The starting design is an 85-residue minibinder that lays two strands and a loop against the sheet of its target, a bacterial Activator of Hsp90 ATPase homologue 1/2-like C-terminal domain-containing protein. All structures and binding effects described here are computed, not measured.

Target sequence: MSSTSTSLSTFSSDRVYPVSPAELFSAFSQADRKRRWFVEGEGWQIDEFVVDFRPGGSERSSFRFEGGASFSNDTTYLDIVPDRRIVFAYAMATEGKPFSASLATIEFVPEGEGTRLVYSEQAAYLDSDNADAQTADRKAGWAELLEALARHLDETAG

Starting binder: MVELRLPGYYLIDINGVLYVLAVKLFDDEEGEEPELGRFVNVYAYKLSDPIRLTLEVNVFVDYLPEEDEEKFVEEVKKAVERFLR

A model of the two together, with the target as the first chain:
């Protein structure tokens, strides 16, 4: 049954932001900031966003686009080094059915007057026939989130 | 090649079950020379329940993990597998 196959995939992305590591880190560690950039664009409705940002803490979010299917993200924080690194596990579900589970690391590396954010993820796509397509979609989704983060930082600098 | 920074976290598949391995050095277990080896502590959690410890093992490696991360991860995986069988 192809719906029961699981494969692991890995990707990474990086981007330089013109802010200090502490400033960039605060966009993840402060729930009210994260909410503003992490949920993309017009048409998204946030039904839940609760964050306990600490090692062993959890983050729950649920959202839908224009009244469509509900998506949820259930995150557990595994390791947090202030201003330097966040390691977390997260699972995504649609209509309550999990479709992926991931281990992710975000590193905040000083680079000149700014910071290089390095995002790395190892993921299992549950019940998927096409892990390569799922990986490409996840990487593209994170690229959009990192662009939204850039816009958020630019708006709050002004 | 990815530089290994300890402590490290890895996602592995053992017999169809996904585990998060948290690999920690003992702070007071540094050898007199790094090339002689080191003890690492490995905590294994099922990805489906990553705050409830499944097992903990101590693993001795007689090389610098930074020199060959792929070999290191495979040896840690094998050590964990022995306890899960």
């Amino acid at each position: 049954m192809s719906s029961t196959s699981t494969s692991l995939s890995t990707f990474s992305s990086d981007r330089v932001y013109p802010v200090s590591p502490a400033e960039l880190f605060s966009a993840f560690s402060q729930a009210d900031r994260k909410r503003r950039w992490f949920v993309e664009g017009e048409g998204w409705q946030i039904d839940e966003f609760v964050v306990d940002f600490r090692p062993g803490g959890s983050e729950r979010s649920s959202f839908r686009f224009e009244g469509g299917a509900s998506f949820s993200n259930d995150t557990t924080y595994l390791d947090i080094v202030p201003d330097r690194r966040i390691v977390f596990a997260y699972a995504m579900a649609t209509e309550g059915k999990p479709f992926s589970a991931s281990l992710a690391t975000i590193e905040f590396v000083p680079e000149g007057e700014g910071t290089r954010l390095v995002y790395s993820e190892q993921a299992a796509y549950l019940d998927s026939d096409n892990a390569d397509a799922q990986t490409a979609d996840r990487k593209a989704g994170w690229a959009e989130l990192l662009e939204a983060l850039a816009r958020h930082l630019d708006e709050t600098a002004g | 090649m990815v530089e290994l920074r300890l402590p490290g976290y890895y996602l592995i598949d053992i017999n169809g079950v996904l585990y998060v391995l948290a690999v920690k050095l003992f702070d007071d277990e540094e050898g007199e020379e790094p090339e002689l080896g080191r003890f690492v502590n490995v905590y294994a959690y099922k990805l489906s329940d990553p705050i409830r410890l499944t097992l903990e093992v101590n693993v001795f490696v007689d090389y610098l993990p930074e020199e060959d991360e792929e070999k290191f991860v495979e040896e840690v995986k094998k050590a964990v597998e022995r306890f899960l069988r």

Binder L11 rests against target L8, L103 and Q122, making a backbone hydrogen bond to Q122, while nearby binder Y9 covers target D79 and V87. On the binder's second strand, L18 meets target A124 and V20 meets target L103. From a binder loop, L47 reaches target A101 and P50 lies on target T76 and L78. Each candidate adds binder mutations to the parent sequence, meaning the best design so far.

Does V2N+I12V+D13E+E75S reduce the binder's affinity for the target? No, it greatly raises predicted affinity, and this candidate becomes the parent sequence. Binder N2 and S75 make no lasting contact, V12 still only grazes target L8, and E13 brushes target T6 as well as L8. Unmutated binder L6 and Y9 now meet target R85, as does binder P7 through a backbone hydrogen bond. Better seating of this strand may explain the gain, but no single mutation can be credited.

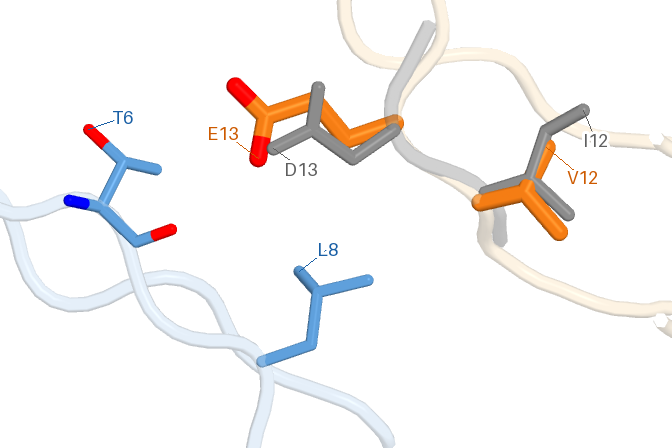
D13E and I12V beside target T6 and L8, with old side chains gray, new ones orange and target residues blue. Throughout, dashed lines are the polar contacts of just the one model drawn; the text goes by what most predictions agree on, which may be fewer bonds.

Might the L6A+Y10R+L11Y+E13D variant be expected to bind the target more poorly? Yes, much poorer binding is expected. No reliable bound structure emerges, so explanations rest on the old contacts. Alanine may lose binder L6's reach to target V81, R84 and R85, and tyrosine may crowd binder L11's place between target L8 and L103.

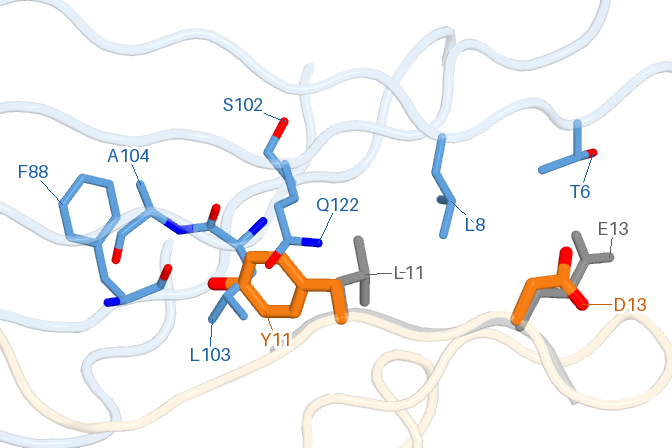
L11Y and E13D laid onto the parent's pose, near target T6, L8, L103 and Q122.

Is there any binding benefit from L6R+Y9W+Y10F+E13Y? None; it is a large predicted liability. Binder R6 forms a salt bridge with target D79 but sits close to target R85, where like charges may repel. Binder W9 reaches target L78 yet lacks tyrosine's hydrogen bond to target D79. Binder F10 stays peripheral, and Y13's fuller contact with target L8 and A124 does not rescue the combination.

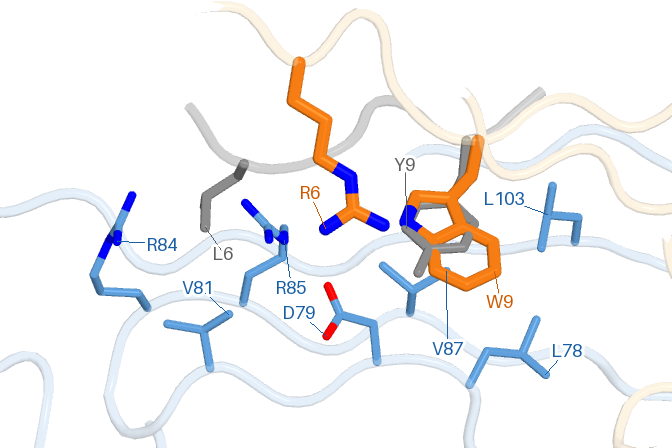
Y9W and L6R with target L78, D79, R85 and V87.

Does L18Y+V20A+P50R strengthen how the binder holds onto the target? No, predicted binding gets weaker. Binder Y18 spreads over target T6, L8, A124 and L126, but the smaller A20 lets go of target L103. Binder R50 leaves target T76 and L78 for the like-charged target R60, probably a poor exchange. The binder shifts, and its L11 loses the backbone bond to target Q122.

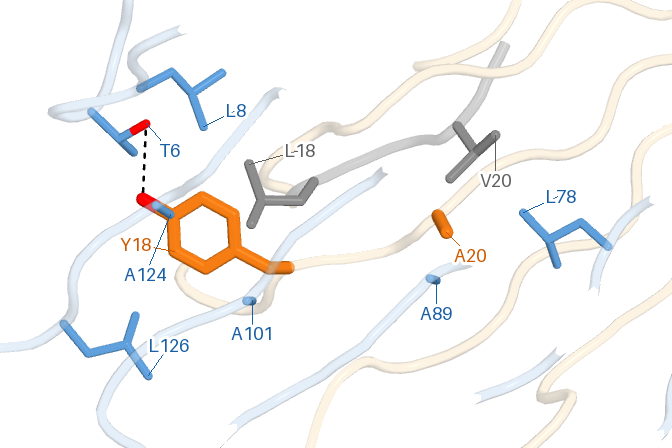
L18Y and V20A among target T6, L8, A89, A124 and L126.

Does L6F+Y9K+L47E reduce affinity for the target? Yes, modelled affinity drops sharply, and the binder cannot be placed with confidence. In the parent sequence, Y9 covers target V87 and L47 covers target A101. Charged side chains are costly to strip of water, so lysine and glutamate plausibly suit these nonpolar spots poorly.

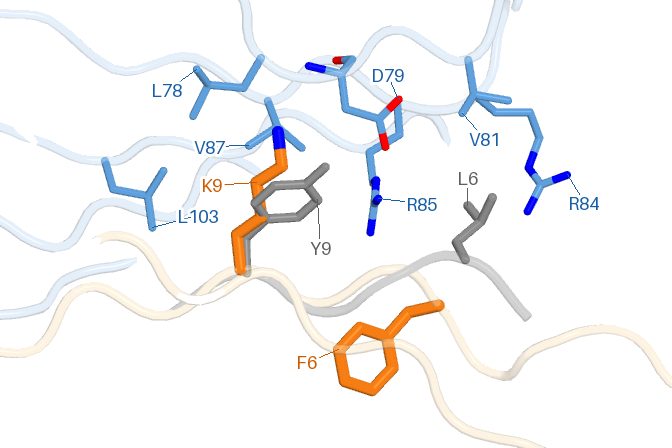
Y9K and L6F laid onto the parent's pose, near target D79, V81, R85 and V87.

Might L6Y+E30G+K46L be expected to bind more poorly? Yes, poorer binding is expected. Binder positions 30 and 46 have no stable target contact before or after. Where binder L6 lies against target V81, R84 and R85, tyrosine only skims the last. Binder P7 and Y9 also release target R85, though Y9 gains target L103 and Q122, so the contacts give no clear cause.

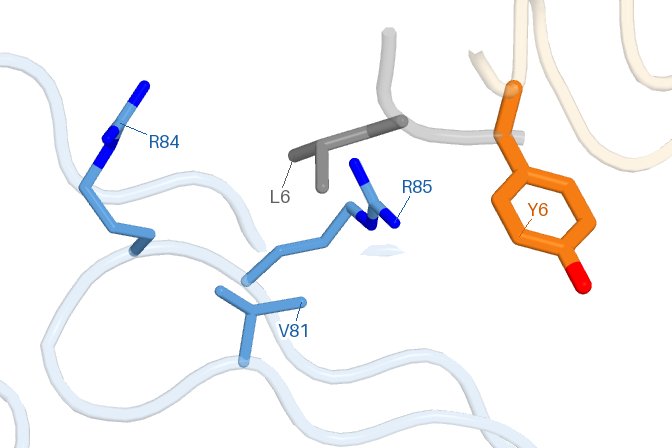
L6Y beside target V81, R84 and R85.

Is there any binding benefit from P7I+E13L+L47Y? Yes, a predicted benefit, and these mutations join the parent sequence. Where leucine meets only target A101, binder Y47 lies across target A89, A101 and S102 and hydrogen-bonds to the backbone of target Y90 and S102. Such small target side chains likely leave room for a ring and expose backbone to its hydroxyl.

Binder L13 remains marginal, and I7 lacks proline's backbone bond to target R85. Binder Y9 trades its hold on target R85 and its hydrogen bond to target D79 for target L78, L103 and a backbone bond to target Q122. L47Y is an appealing explanation, but it is not tested alone.

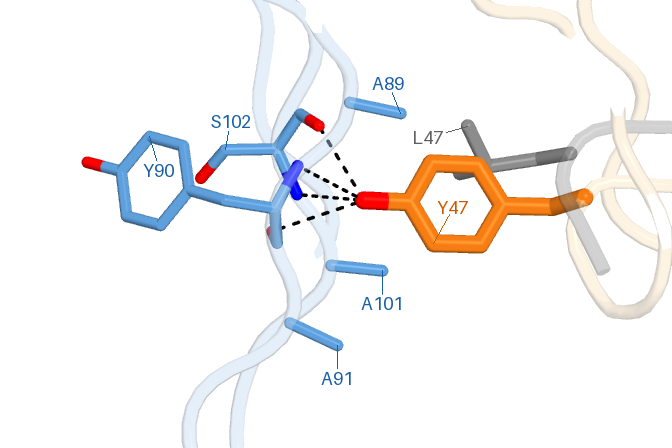
L47Y with target A89, Y90, A91, A101 and S102.

Does L6S+L11K+L13F+I51V strengthen the binder's hold? No, computed binding gets far weaker, with no dependable structure to inspect. One suspect is L11K, which puts a charge where leucine fits against target L103, Q122 and A123. I51V also shortens the side chain that reaches target G56.

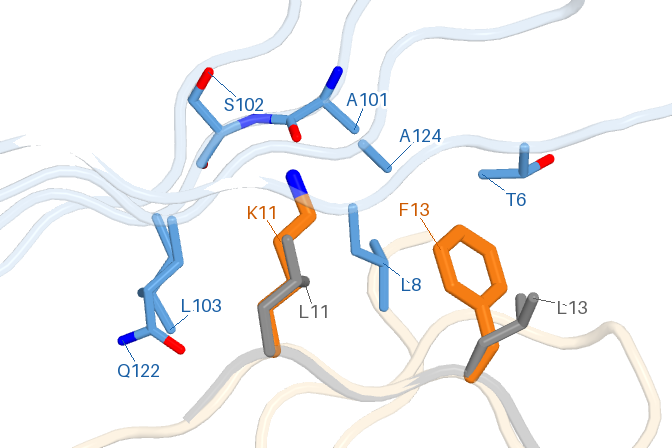
L11K and L13F laid onto the parent's pose, near target T6, L8, L103 and Q122.

Does L6Q+Y9V+I51L reduce the binder's affinity? Yes, it is predicted to. Binder V9 keeps target V87, L103 and the backbone bond to target Q122, but no longer reaches target L78 and D79. Binder position 6 stays marginal, and L51 adds target T76 alongside G56, so the missing ring seems the likeliest cost.

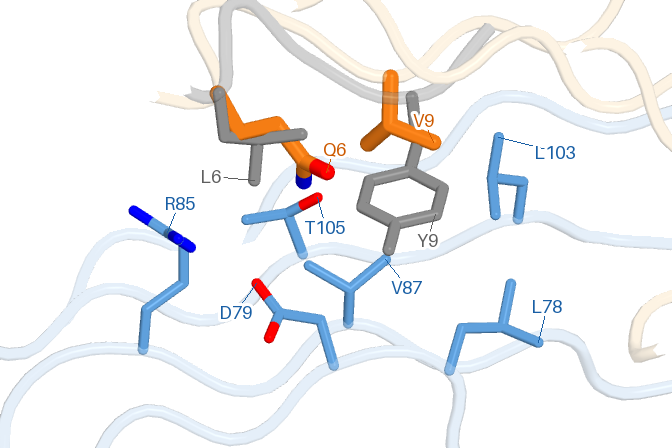
Y9V and L6Q with target L78, D79, R85, V87 and L103.

Might V20L+Y47L+P50D+I51V bind the target more poorly? Yes, far poorer binding is expected, and the binder's placement becomes uncertain. Y47L removes the hydroxyl suited to the target backbone, P50D brings a charge toward target L78, and V20L may crowd target L103. Their effects cannot be separated here.

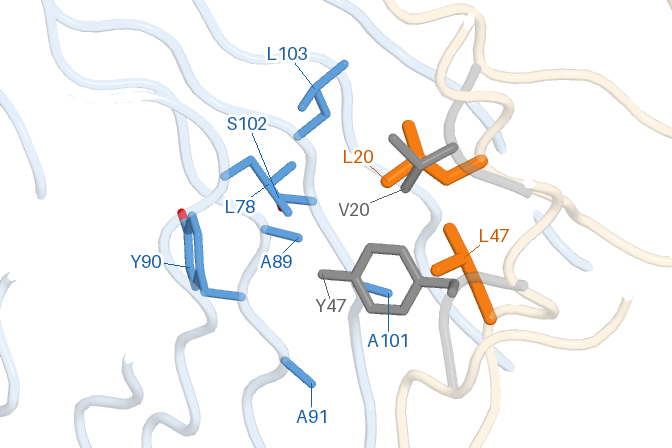
Y47L and V20L with target A89, Y90, A101, S102 and L103.

Does any binding benefit come from Y9F+L11F+L18M? None; it is a severe liability in the prediction, which yields no trustworthy complex. The replacements are all nonpolar, so hydrophobicity alone seems insufficient. Shape may matter where binder Y9 and L11 share target L103 and binder L18 meets target A124, but the cause is unresolved.

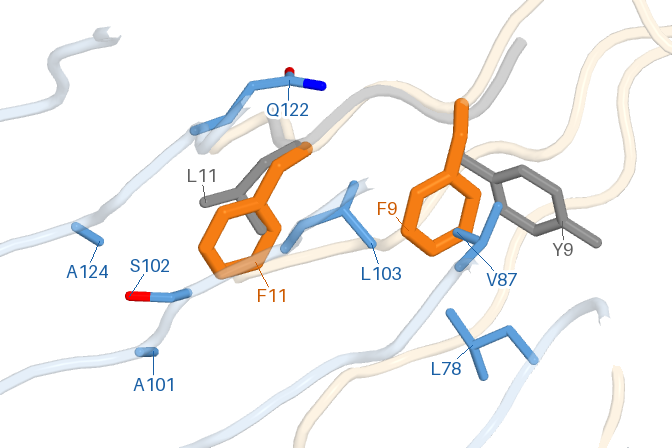
Y9F and L11F laid onto the parent's pose, near target L78, V87, L103 and Q122.

Does L11E+L13D+Y47L+K78E tighten the binder's grip? No, modelled binding gets much weaker, and no convincing bound arrangement appears. In the parent sequence, L13 and K78 have little or no target contact. Suspicion therefore falls on placing glutamate beside target L103 and removing tyrosine's bonds to target Y90 and S102.

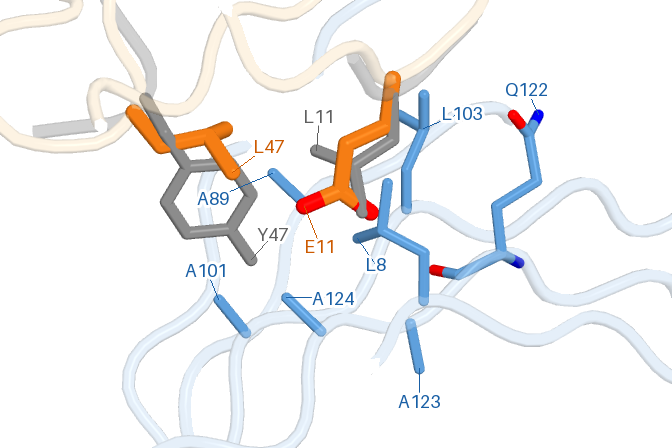
Y47L and L11E laid onto the parent's pose, near target A89, A101, L103 and Q122.

Does L13E+N15D+E35D+Y47A lower affinity for the target? Yes, predicted affinity falls steeply. Binder A47 merely brushes target A91 and A101, without tyrosine's broad contact or hydrogen bonds. The binder shifts, and its Y9 loses target L78, D79 and the backbone bond to target Q122. The other mutated positions make little or no contact, which points to Y47A without proving it.

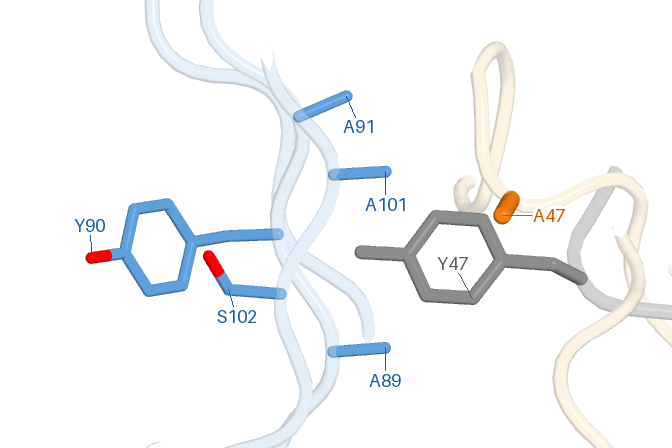
Y47A with target A89, Y90, A91, A101 and S102.

Might V20L+Y47L+I51V be expected to bind more poorly? Yes, much poorer binding is expected, with no reliable placement. This repeats an earlier candidate without P50D, so that charge is not needed for the loss. Since earlier parent sequences dock with L47, altered fit against target L103 or G56 may compound the removal of tyrosine.

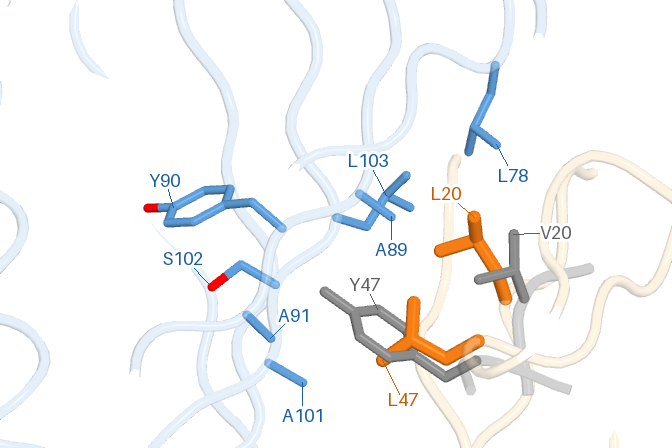
Y47L and V20L beside target L78, A89, A101, S102 and L103.

Is there any binding benefit from Y9A+L11F+Y47N? None; the computed penalty is large. Binder A9 retains only target L103, and binder N47 only target A101. Binder F11 spreads to target L8, A101 and S102, but the binder moves, and its L18, V20 and P50 lose target A124, L103 and T76, respectively. The new ring apparently cannot make up for both tyrosines.

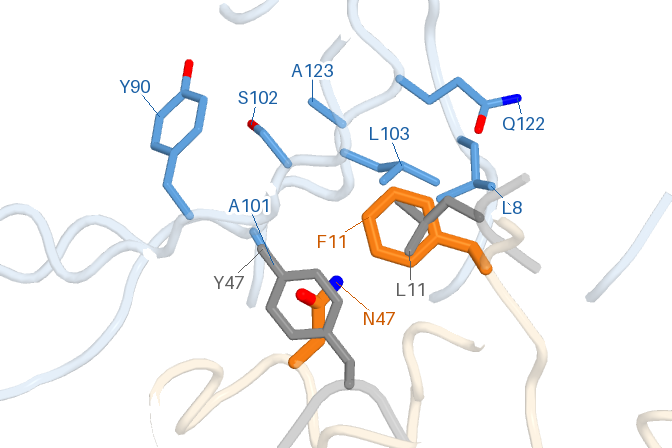
L11F and Y47N with target L8, A101, S102, L103 and Q122.

The best design overall carries V2N+P7I+I12V+D13L+L47Y+E75S relative to the start and is predicted to bind far better, with a confidently modelled interface.

Final binder: MNELRLIGYYLVLINGVLYVLAVKLFDDEEGEEPELGRFVNVYAYKYSDPIRLTLEVNVFVDYLPEEDEEKFVESVKKAVERFLR

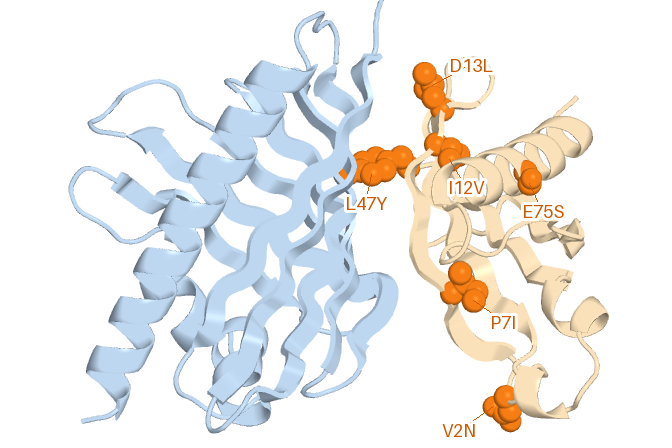
The final complex, with the target pale blue, the binder pale orange and side chains that differ from the start as orange spheres.

For this target, the predictions favor a binder strand whose positions 9 and 11 make backbone hydrogen bonds to target Q122. Tyrosine at 9 spans target L78, D79, V87 and L103, while leucine at 11 fits against target L103 and A123. They also favor tyrosine at binder position 47, covering target A89 and A101 and bonding to the neighboring backbone. Modest nonpolar side chains complete the interface: binder L18, V20, P50 and I51.

The predictions disfavor charges at binder positions 9, 11, 47 and 50, aromatic rings at 11, smaller replacements for either tyrosine, and resizing V20. These preferences are inferred from combined mutations, and together they suggest preserving close nonpolar fit and backbone hydrogen bonds over simply adding bulk.